Client: The target is ketosteroid isomerase from Sphingomonadaceae: MKSARELSLASLDAVKSRQRELWLSLFADDAIVEDPVGQSPFDPAGKGHRGHEAIGRFYDMVVAQNTTFEYRIREWYACGNEVASAATFVISNAHATNQQVDLIIIHKANDEGKLTSLRAFWTFPSAD

The starting antibody Fv, numbered sequentially along each of its heavy (HC) and light (LC) chains, is: VH: EVQLVQSGAEVKKPGASVKVSCKASGYTFTSVAIHWVRQAPGQGLEWIGYIKPDNGKTTYRRKFQGRVTMTADTSTSTVYMELSSLRSEDTAVYYCARREAYIFTFGFDYWGQGTLVTVSS VL: DVQVTQSPSSLSASVGDRVTITCRSSQSDNHYLSPFFTSWYLHKPGKAPQLLIYELFRRASGVPDRFSGSGSGTDFTLTISSLQPEDFATYYCQQKYDSQRTFGQGTKVEIK

Folding the sequences together gives this model.
């Protein structure tokens, strides 16, 4: 059974390799993805992306647009079925090359080896 | 519903100052920034800066730094833009505009009617 | 400083025509979220500007579905699928970078 830490790395590796169905398969049926947490252009209601259909739409809107994605875990701590990771993402897409994003990610797993929650803490630039 | 109503047209001489008001209604005045944009005759739109009415924080386009001052009066739901050391190229229609009310939106959804400021000798 | 260039500066078109206006941001402001910093405005003489598109492709309230926005790289596009008489106006894109806003120089759409 995969730990929250193992699922966290599997999730990031699936994003890096752009394997949509593999990535979705890591999530429980009722999982929630918040990336970023709260209201944003990716989530105007700020309620998160719940279930495989919504999580898949998030993947298509955001992750699928990457031409490259690299990550580095700077440090991490696991407690029970959760892991908090300080990470650096390096993202290229049609609009930017090798853009660095520093963030905190919290992954939560269930007893069946699936992710129930992914919460990524970063902010869009101020709208002002 | 939402309205931004600006003060009337002004005629000024070079070297003077002008203070344009923008009175907001129909929404929570302190919840969003008010931006100022101008258009000189025959020219495009030019962003000047913004003020956040809740704390008075301002940000100005560099070319206006030192000549523009924006203030807000929450008791009257009014923002002011004062432009000093006026030159003939400051002749323009000046607009106030509201940033859309929801966090992380970048559009200006409501605009004042515009205030013509004419600078001539 | 961000520079934003629109193309064309003006165009002549007939009612019913498909019109495309482009807006290019300077390369010094590359950001992977930059498409969401783009908005489009319609401006007629004697009237205040009107928001058409925000966050690259989202239509403002009351804007007809003949208006659409898109972008690729540093190039952003406003399309009017079938020009109507009320659409003859000057169009501006706006980009946000950091705490600054920059308008393109405008595109005047005139009746042929």
């Amino acid at each position: 059974m995969k730990s929250a830490r193992e699922l966290s790395l599997a999730s990031l590796d699936a994003v890096k390799s752009r394997q949509r169905e593999l990535w979705l398969s890591l999530f429980a049926d009722d999982a929630i993805v918040e990336d970023p947490v709260g209201q944003s252009p990716f989530d105007p209601a700020g309620k998160g992306h719940r279930g495989h259909e919504a999580i898949g739409r998030f993947y298509d809107m955001v992750v699928a647009q990457n031409t490259t994605f690299e990550y580095r875990i700077r440090e991490w701590y696991a407690c029970g079925n959760e892991v908090a990771s300080a990470a650096t993402f390096v993202i290229s897409n049609a609009h930017a090359t090798n853009q660095q994003v520093d963030l905190i990610i919290i992954h939560k797993a269930n007893d069946e080896g699936k992710l129930t929650s992914l919460r990524a803490f970063w902010t869009f630039p101020s709208a002002d | 519903e939402v309205q931004l109503v600006q003060s009337g047209a002004e005629v000024k001489k070079p070297g003077a100052s002008v203070k344009v008001s923008c009175k907001a209604s129909g929404y929570t005045f302190t919840s969003v920034a008010i931006h100022w944009v101008r258009q000189a005759p025959g020219q495009g739109l030019e962003w000047i800066g913004y003020i956040k009415p809740d704390n008075g924080k301002t940000t100005y386009r560099r070319k206006f730094q030192g000549r523009v001052t924006m203030t807000a009066d929450t008791s009257t739901s009014t923002v002011y833009m004062e432009l000093s050391s006026l030159r003939s190229e400051d002749t323009a229609v000046y607009y106030c505009a509201r940033r859309e009310a929801y966090i992380f939106t970048f559009g200006f959804d409501y605009w004042g009617q515009g205030t013509l400021v004419t600078v001539s000798s | 400083d961000v520079q934003v260039t629109q193309s064309p500066s003006s165009l002549s078109a007939s009612v019913g025509d498909r019109v495309t206006i482009t807006c290019r941001s300077s390369q010094s402001d590359n950001h992977y979220l930059s498409p969401f910093f783009t908005s489009w405005y319609l401006h007629k003489p004697g009237k205040a500007p009107q928001l058409l598109i925000y966050e690259l492709f989202r239509r403002a309230s009351g804007v007809p579905d003949r208006f659409s926005g898109s972008g690729s790289g540093t190039d952003f596009t406003l399309t009017i699928s079938s020009l109507q008489p009320e659409d003859f106006a000057t169009y501006y894109c706006q980009q946000k970078y950091d705490s600054q806003r920059t308008f393109g120089q405008g595109t005047k759409v005139e009746i042929k």

Consultant: Every structure and binding outcome here is a computed prediction, and none comes from an assay.

Client: What does HC F104Q, in CDR-H3, do?

Consultant: Computed binding stays about level, so the start remains the working design. Glutamine replaces an aromatic ring with a polar amide, but neither version settles into a reliable position on the target, leaving no contacts to compare.

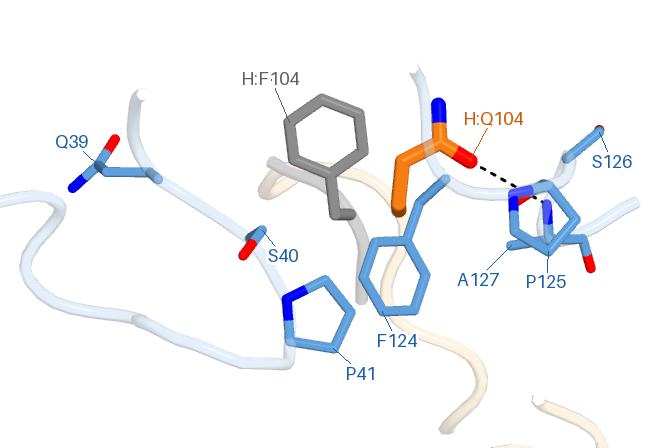
HC F104Q, with the old side chain in gray, the new in orange, and target residues including Pro41, Phe124 and Pro125 in blue. Dashes in these pictures mark polar contacts in a single prediction; the discussion ignores those that don't recur across predictions.

Client: And LC Y32Q, in CDR-L1?

Consultant: That design is expected to be a weaker binder, so tyrosine stays. Losing the ring may cost packing surface, but with the placement uncertain before and after, contacts cannot confirm that.

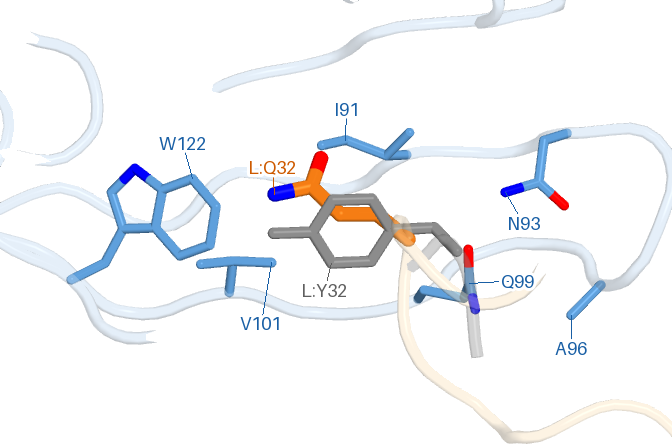
LC Y32Q with target Ile91, Gln99 and Val101.

Client: How about HC F104Y?

Consultant: Computed binding goes up, and this becomes the working design. The antibody now takes a definite position, with HC Tyr104 lying against target Pro41, Thr123 and Phe124. Since glutamine makes little difference, the site may favor a ring and a polar tip together, although no hydrogen bond from the hydroxyl appears.

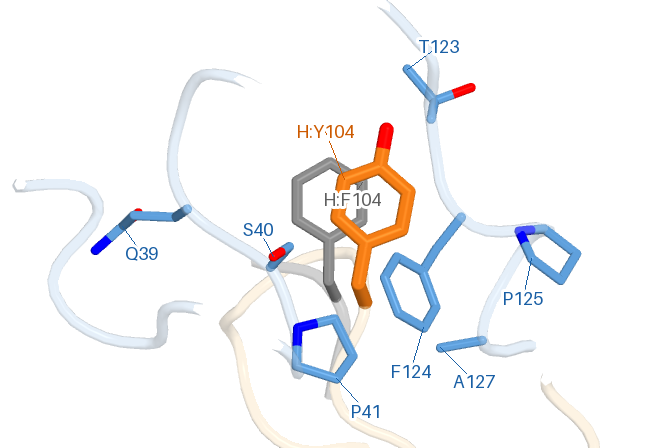
HC F104Y with target Pro41, Thr123 and Phe124.

Client: What happens with LC S34D, in CDR-L1?

Consultant: It is predicted to destabilize the complex severely and is dropped. LC Ser34 hydrogen-bonds to His95 in a target loop, whereas the aspartate design has no dependable placement. A larger, charged carboxylate may be a poor substitute for a small hydroxyl that can both donate and accept hydrogen bonds.

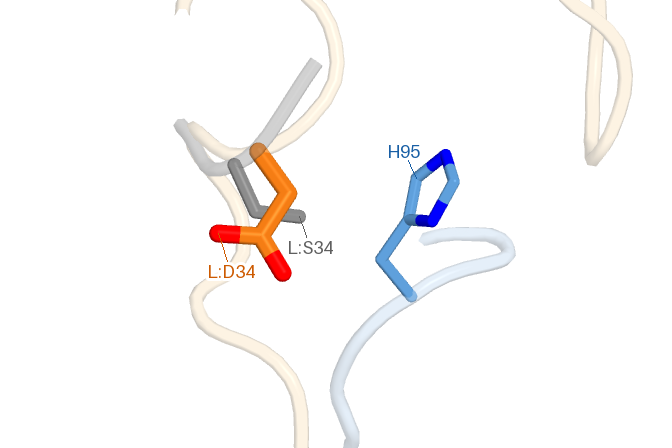
LC S34D with target His95.

Client: And LC Y32T?

Consultant: Computed binding is essentially unchanged, so the working design keeps tyrosine. LC Tyr32 rests on target strand residues Ile91, Gln99 and Val101, and its backbone hydrogen-bonds to target Asn93. Threonine loses Val101 but adds packing against Asn93 and hydrogen bonds to Gln99, which also gains a bond from LC His31. These additions plausibly offset the missing ring.

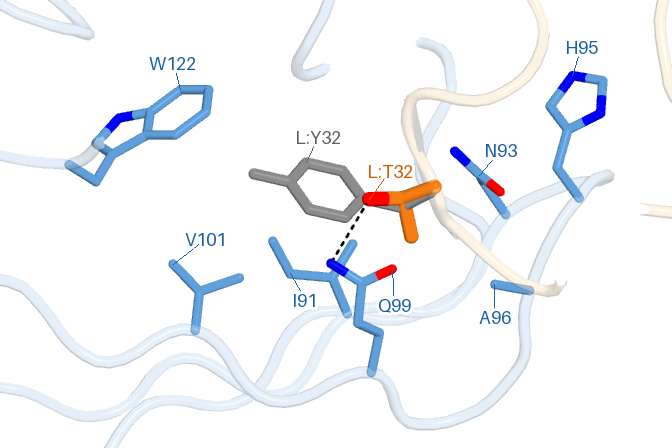
LC Y32T with target Ile91, Asn93, Gln99 and Val101.

Client: What about methionine there, LC Y32M?

Consultant: Computed binding goes down, and tyrosine stays. Its contacts with the target strands give way to an uncertain placement. Methionine is flexible and has neither a ring nor a hydroxyl, which suggests that hydrophobicity alone is insufficient here.

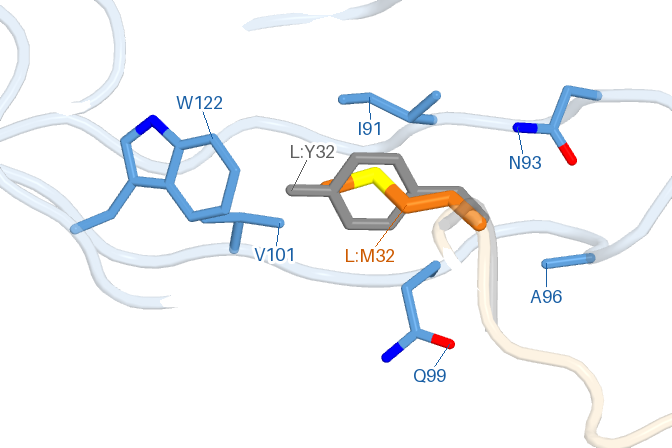
LC Y32M with target Ile91, Gln99 and Val101.

Client: How does HC F106Y, in CDR-H3, fare?

Consultant: This swap is predicted to stabilize the complex and joins the working design. HC Tyr106 keeps phenylalanine's contact with target Ala127, reaches target Pro41 and hydrogen-bonds to the backbone of target Pro125. Nearby, HC Ile103 gains packing against target Ser126 and a backbone bond with Ala127, though LC Arg101 loses its bond to target Asp128. The added hydroxyl probably helps pin down the target's C-terminal tail.

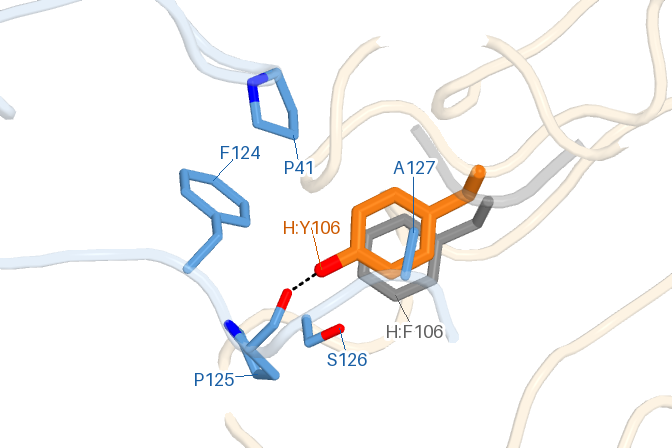
HC F106Y with target Pro41, Pro125 and Ala127.

Client: And LC S99N, in CDR-L3?

Consultant: Predicted binding hardly moves, so serine is retained. It only grazes target Asp128, and asparagine finds no lasting partner, so little appears to be at stake in this design.

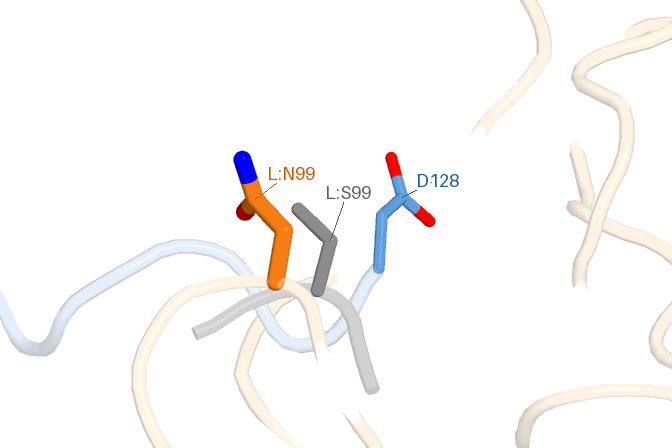
LC S99N with target Asp128.

Client: What comes of LC L33Y, in CDR-L1?

Consultant: A weaker binder is expected, and leucine stays. LC Leu33 nestles against target Phe42, Trp122 and Phe124. Tyrosine loses Phe42, and neighboring LC Tyr32 loses a backbone bond to target Gln99. This aromatic cluster seems to suit a compact, nonpolar side chain better than a long one with a polar end.

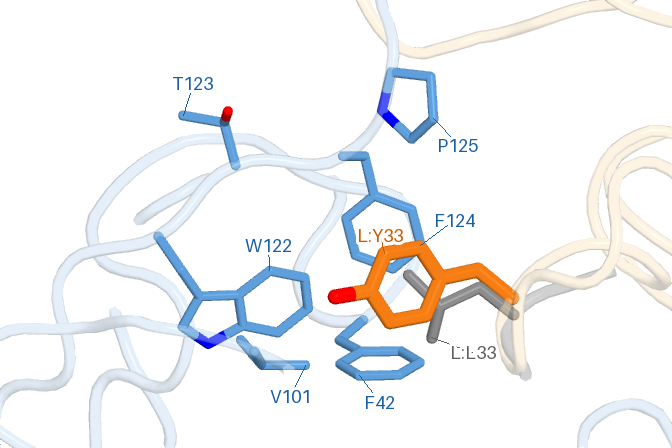
LC L33Y with target Phe42, Trp122 and Phe124.

Client: What does LC Y32P do?

Consultant: It is predicted to destabilize the complex and is set aside. Proline still touches target Ile91 and Gln99 but trades target Val101 for Ala96. The backbone bond to Gln99 disappears, consistent with proline having no amide hydrogen. HC Ile103 also lets go of target Ser126 and Ala127, so the cost may extend beyond this loop.

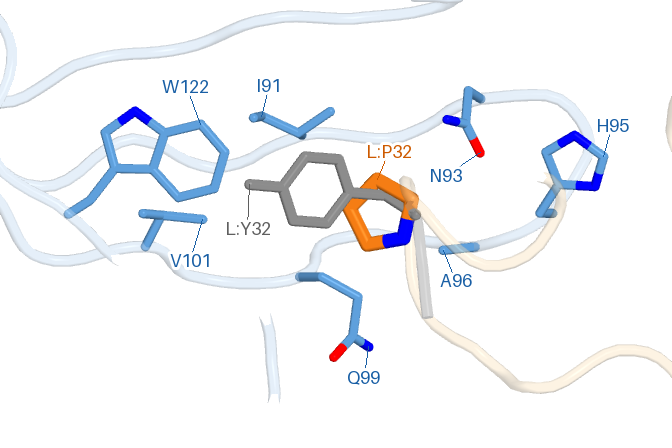
LC Y32P with target Ile91, Ala96, Gln99 and Val101.

Client: And LC F36L, also in CDR-L1?

Consultant: Computed binding goes down, so phenylalanine remains. Its ring spans target Pro41, Phe42, Met61 and Phe124, while leucine reaches only Phe124. HC Tyr102 also loses its bond to the backbone of target Gln39. Leucine is probably too small to cover this hydrophobic patch.

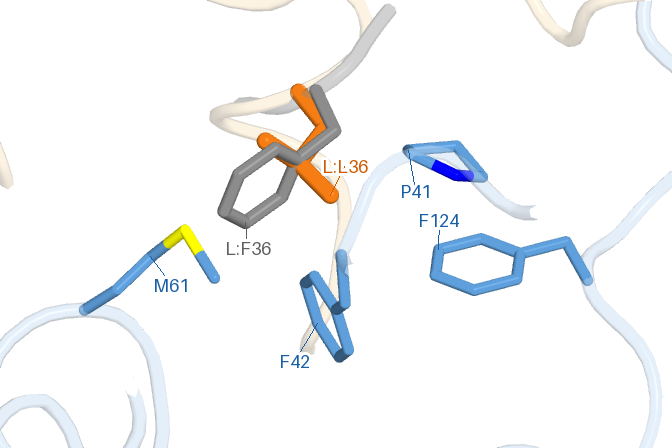
LC F36L with target Pro41, Phe42, Met61 and Phe124.

Client: How about LC R58P, in CDR-L2?

Consultant: This design is expected to be a much weaker binder and is discarded. LC Arg58 hydrogen-bonds to the backbone of target Pro41 and leans on target Pro44. Proline cannot donate that bond and only brushes Pro44. CDR-L1 gains contacts around target His95, but HC Arg99 and Ile103 lose contacts with the tail. Both lost reach and a constrained backbone could contribute.

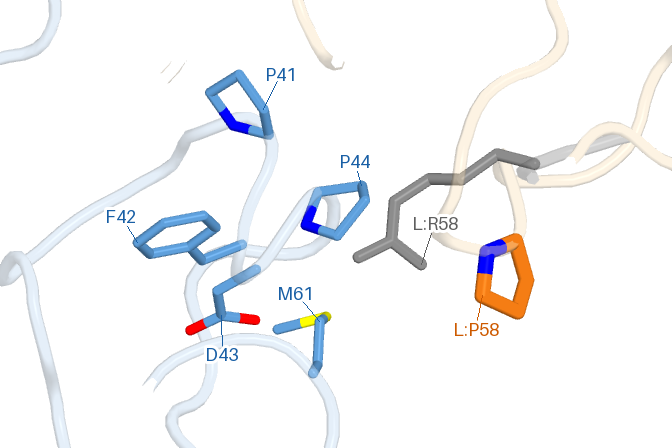
LC R58P with target Pro41 and Pro44.

Client: What about LC S28Q, in CDR-L1?

Consultant: Computed binding goes up, making this the working design. The local contacts do not explain it: serine hydrogen-bonds to the backbone of target His95, while glutamine scarcely meets that residue. Elsewhere, LC Ser99 gains a bond to the backbone of target Asp128 and HC Tyr106 leaves target Pro41, so the benefit may be indirect.

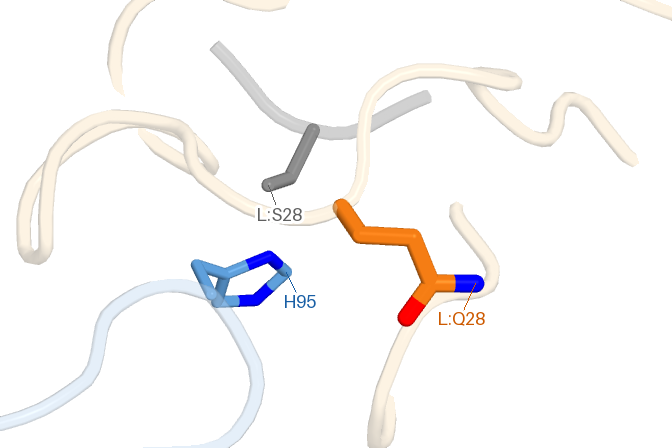
LC S28Q with target His95.

Client: What does LC S99N do in this design?

Consultant: Now computed binding goes down, and serine stays. Its bond to the backbone of target Asp128 is lost, and asparagine makes no steady contact, although LC Arg101 picks up a bond to that backbone. HC Ile103 and Tyr104 also part from target Ser126. The swap probably matters this time because serine has a bond to lose.

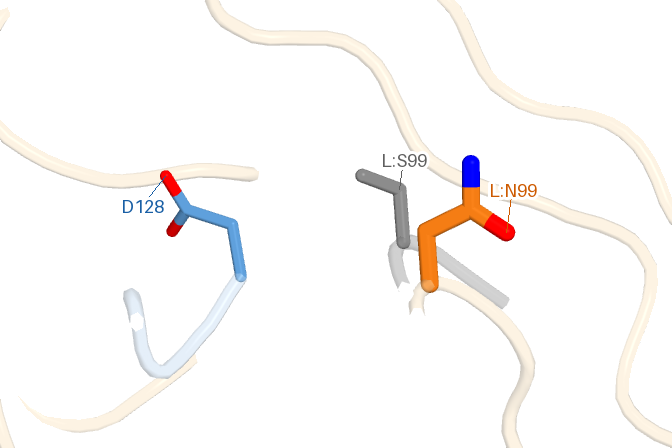
LC S99N with target Asp128.

Client: And LC Y32P on this background?

Consultant: A far weaker binder is expected, so it is not kept. Tyrosine holds the target strands and makes backbone bonds to target Asn93 and Gln99, while the proline design cannot be placed reliably. Backbone restriction may again be responsible, but the contacts do not explain the larger penalty.

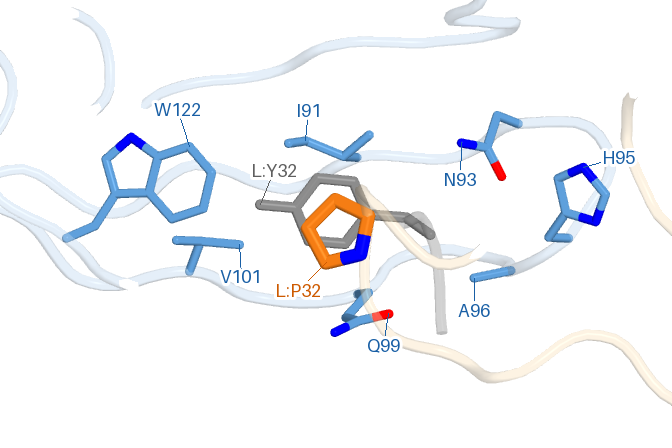
LC Y32P, laid onto the earlier design's pose, with target Ile91, Asn93, Gln99 and Val101.

Client: How does LC L33Y fare here?

Consultant: It is predicted to destabilize the complex greatly, and leucine is retained. Of leucine's target partners Phe42, Trp122 and Phe124, tyrosine keeps only Phe124. The antibody shifts, separating HC Tyr102 from target Gln39 and bringing LC His31 against Trp122. The larger ring apparently cannot fit without displacing its surroundings.

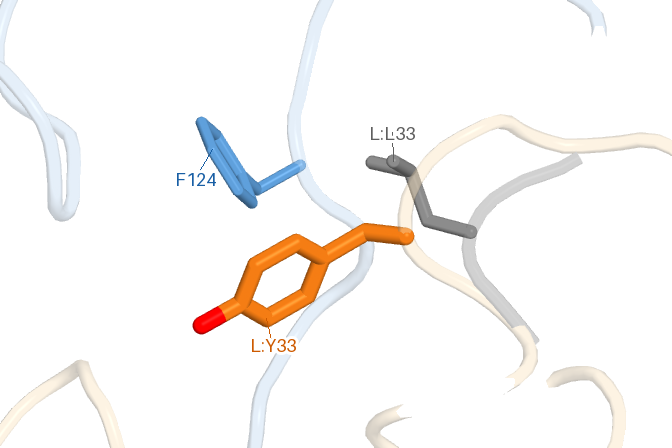
LC L33Y, with the old binder laid onto the new pose, beside target Phe124.

Client: Which design is best overall?

Consultant: The one carrying HC F104Y/F106Y and LC S28Q. It is expected to be a much stronger binder than the start, with moderate confidence in its modelled interface. Its sequence is: VH: EVQLVQSGAEVKKPGASVKVSCKASGYTFTSVAIHWVRQAPGQGLEWIGYIKPDNGKTTYRRKFQGRVTMTADTSTSTVYMELSSLRSEDTAVYYCARREAYIYTYGFDYWGQGTLVTVSS VL: DVQVTQSPSSLSASVGDRVTITCRSSQQDNHYLSPFFTSWYLHKPGKAPQLLIYELFRRASGVPDRFSGSGSGTDFTLTISSLQPEDFATYYCQQKYDSQRTFGQGTKVEIK

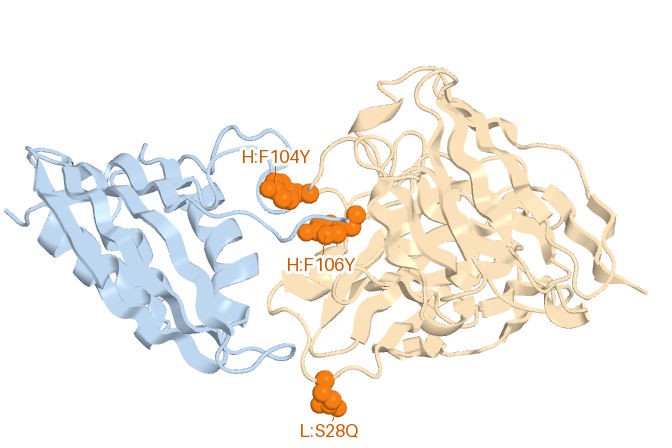
The whole final complex, with the target pale blue, the binder pale orange and side chains that differ from the start as orange spheres.

Client: So what does this target want from a binder?

Consultant: The predictions favor tyrosines at HC 104 and 106, laying rings along the target's tail, with the latter bonding to its backbone. The target's terminal Asp128 forms salt bridges with HC Lys52 and Arg99, though no swap tests those.

On the light chain, they favor compact, nonpolar Leu33 and broad, aromatic Phe36 against the hydrophobic patch around target Phe42. They also favor small hydroxyl side chains at LC 34 and 99, and the long hydrogen-bond donor LC Arg58. LC 32 accepts tyrosine or threonine against the target strands, and glutamine is preferred at LC 28 for unclear reasons.

They argue against proline at LC 32 or 58, glutamine or methionine at LC 32, tyrosine at LC 33, aspartate at LC 34, leucine at LC 36, and asparagine at LC 99 once the serine there engages the tail.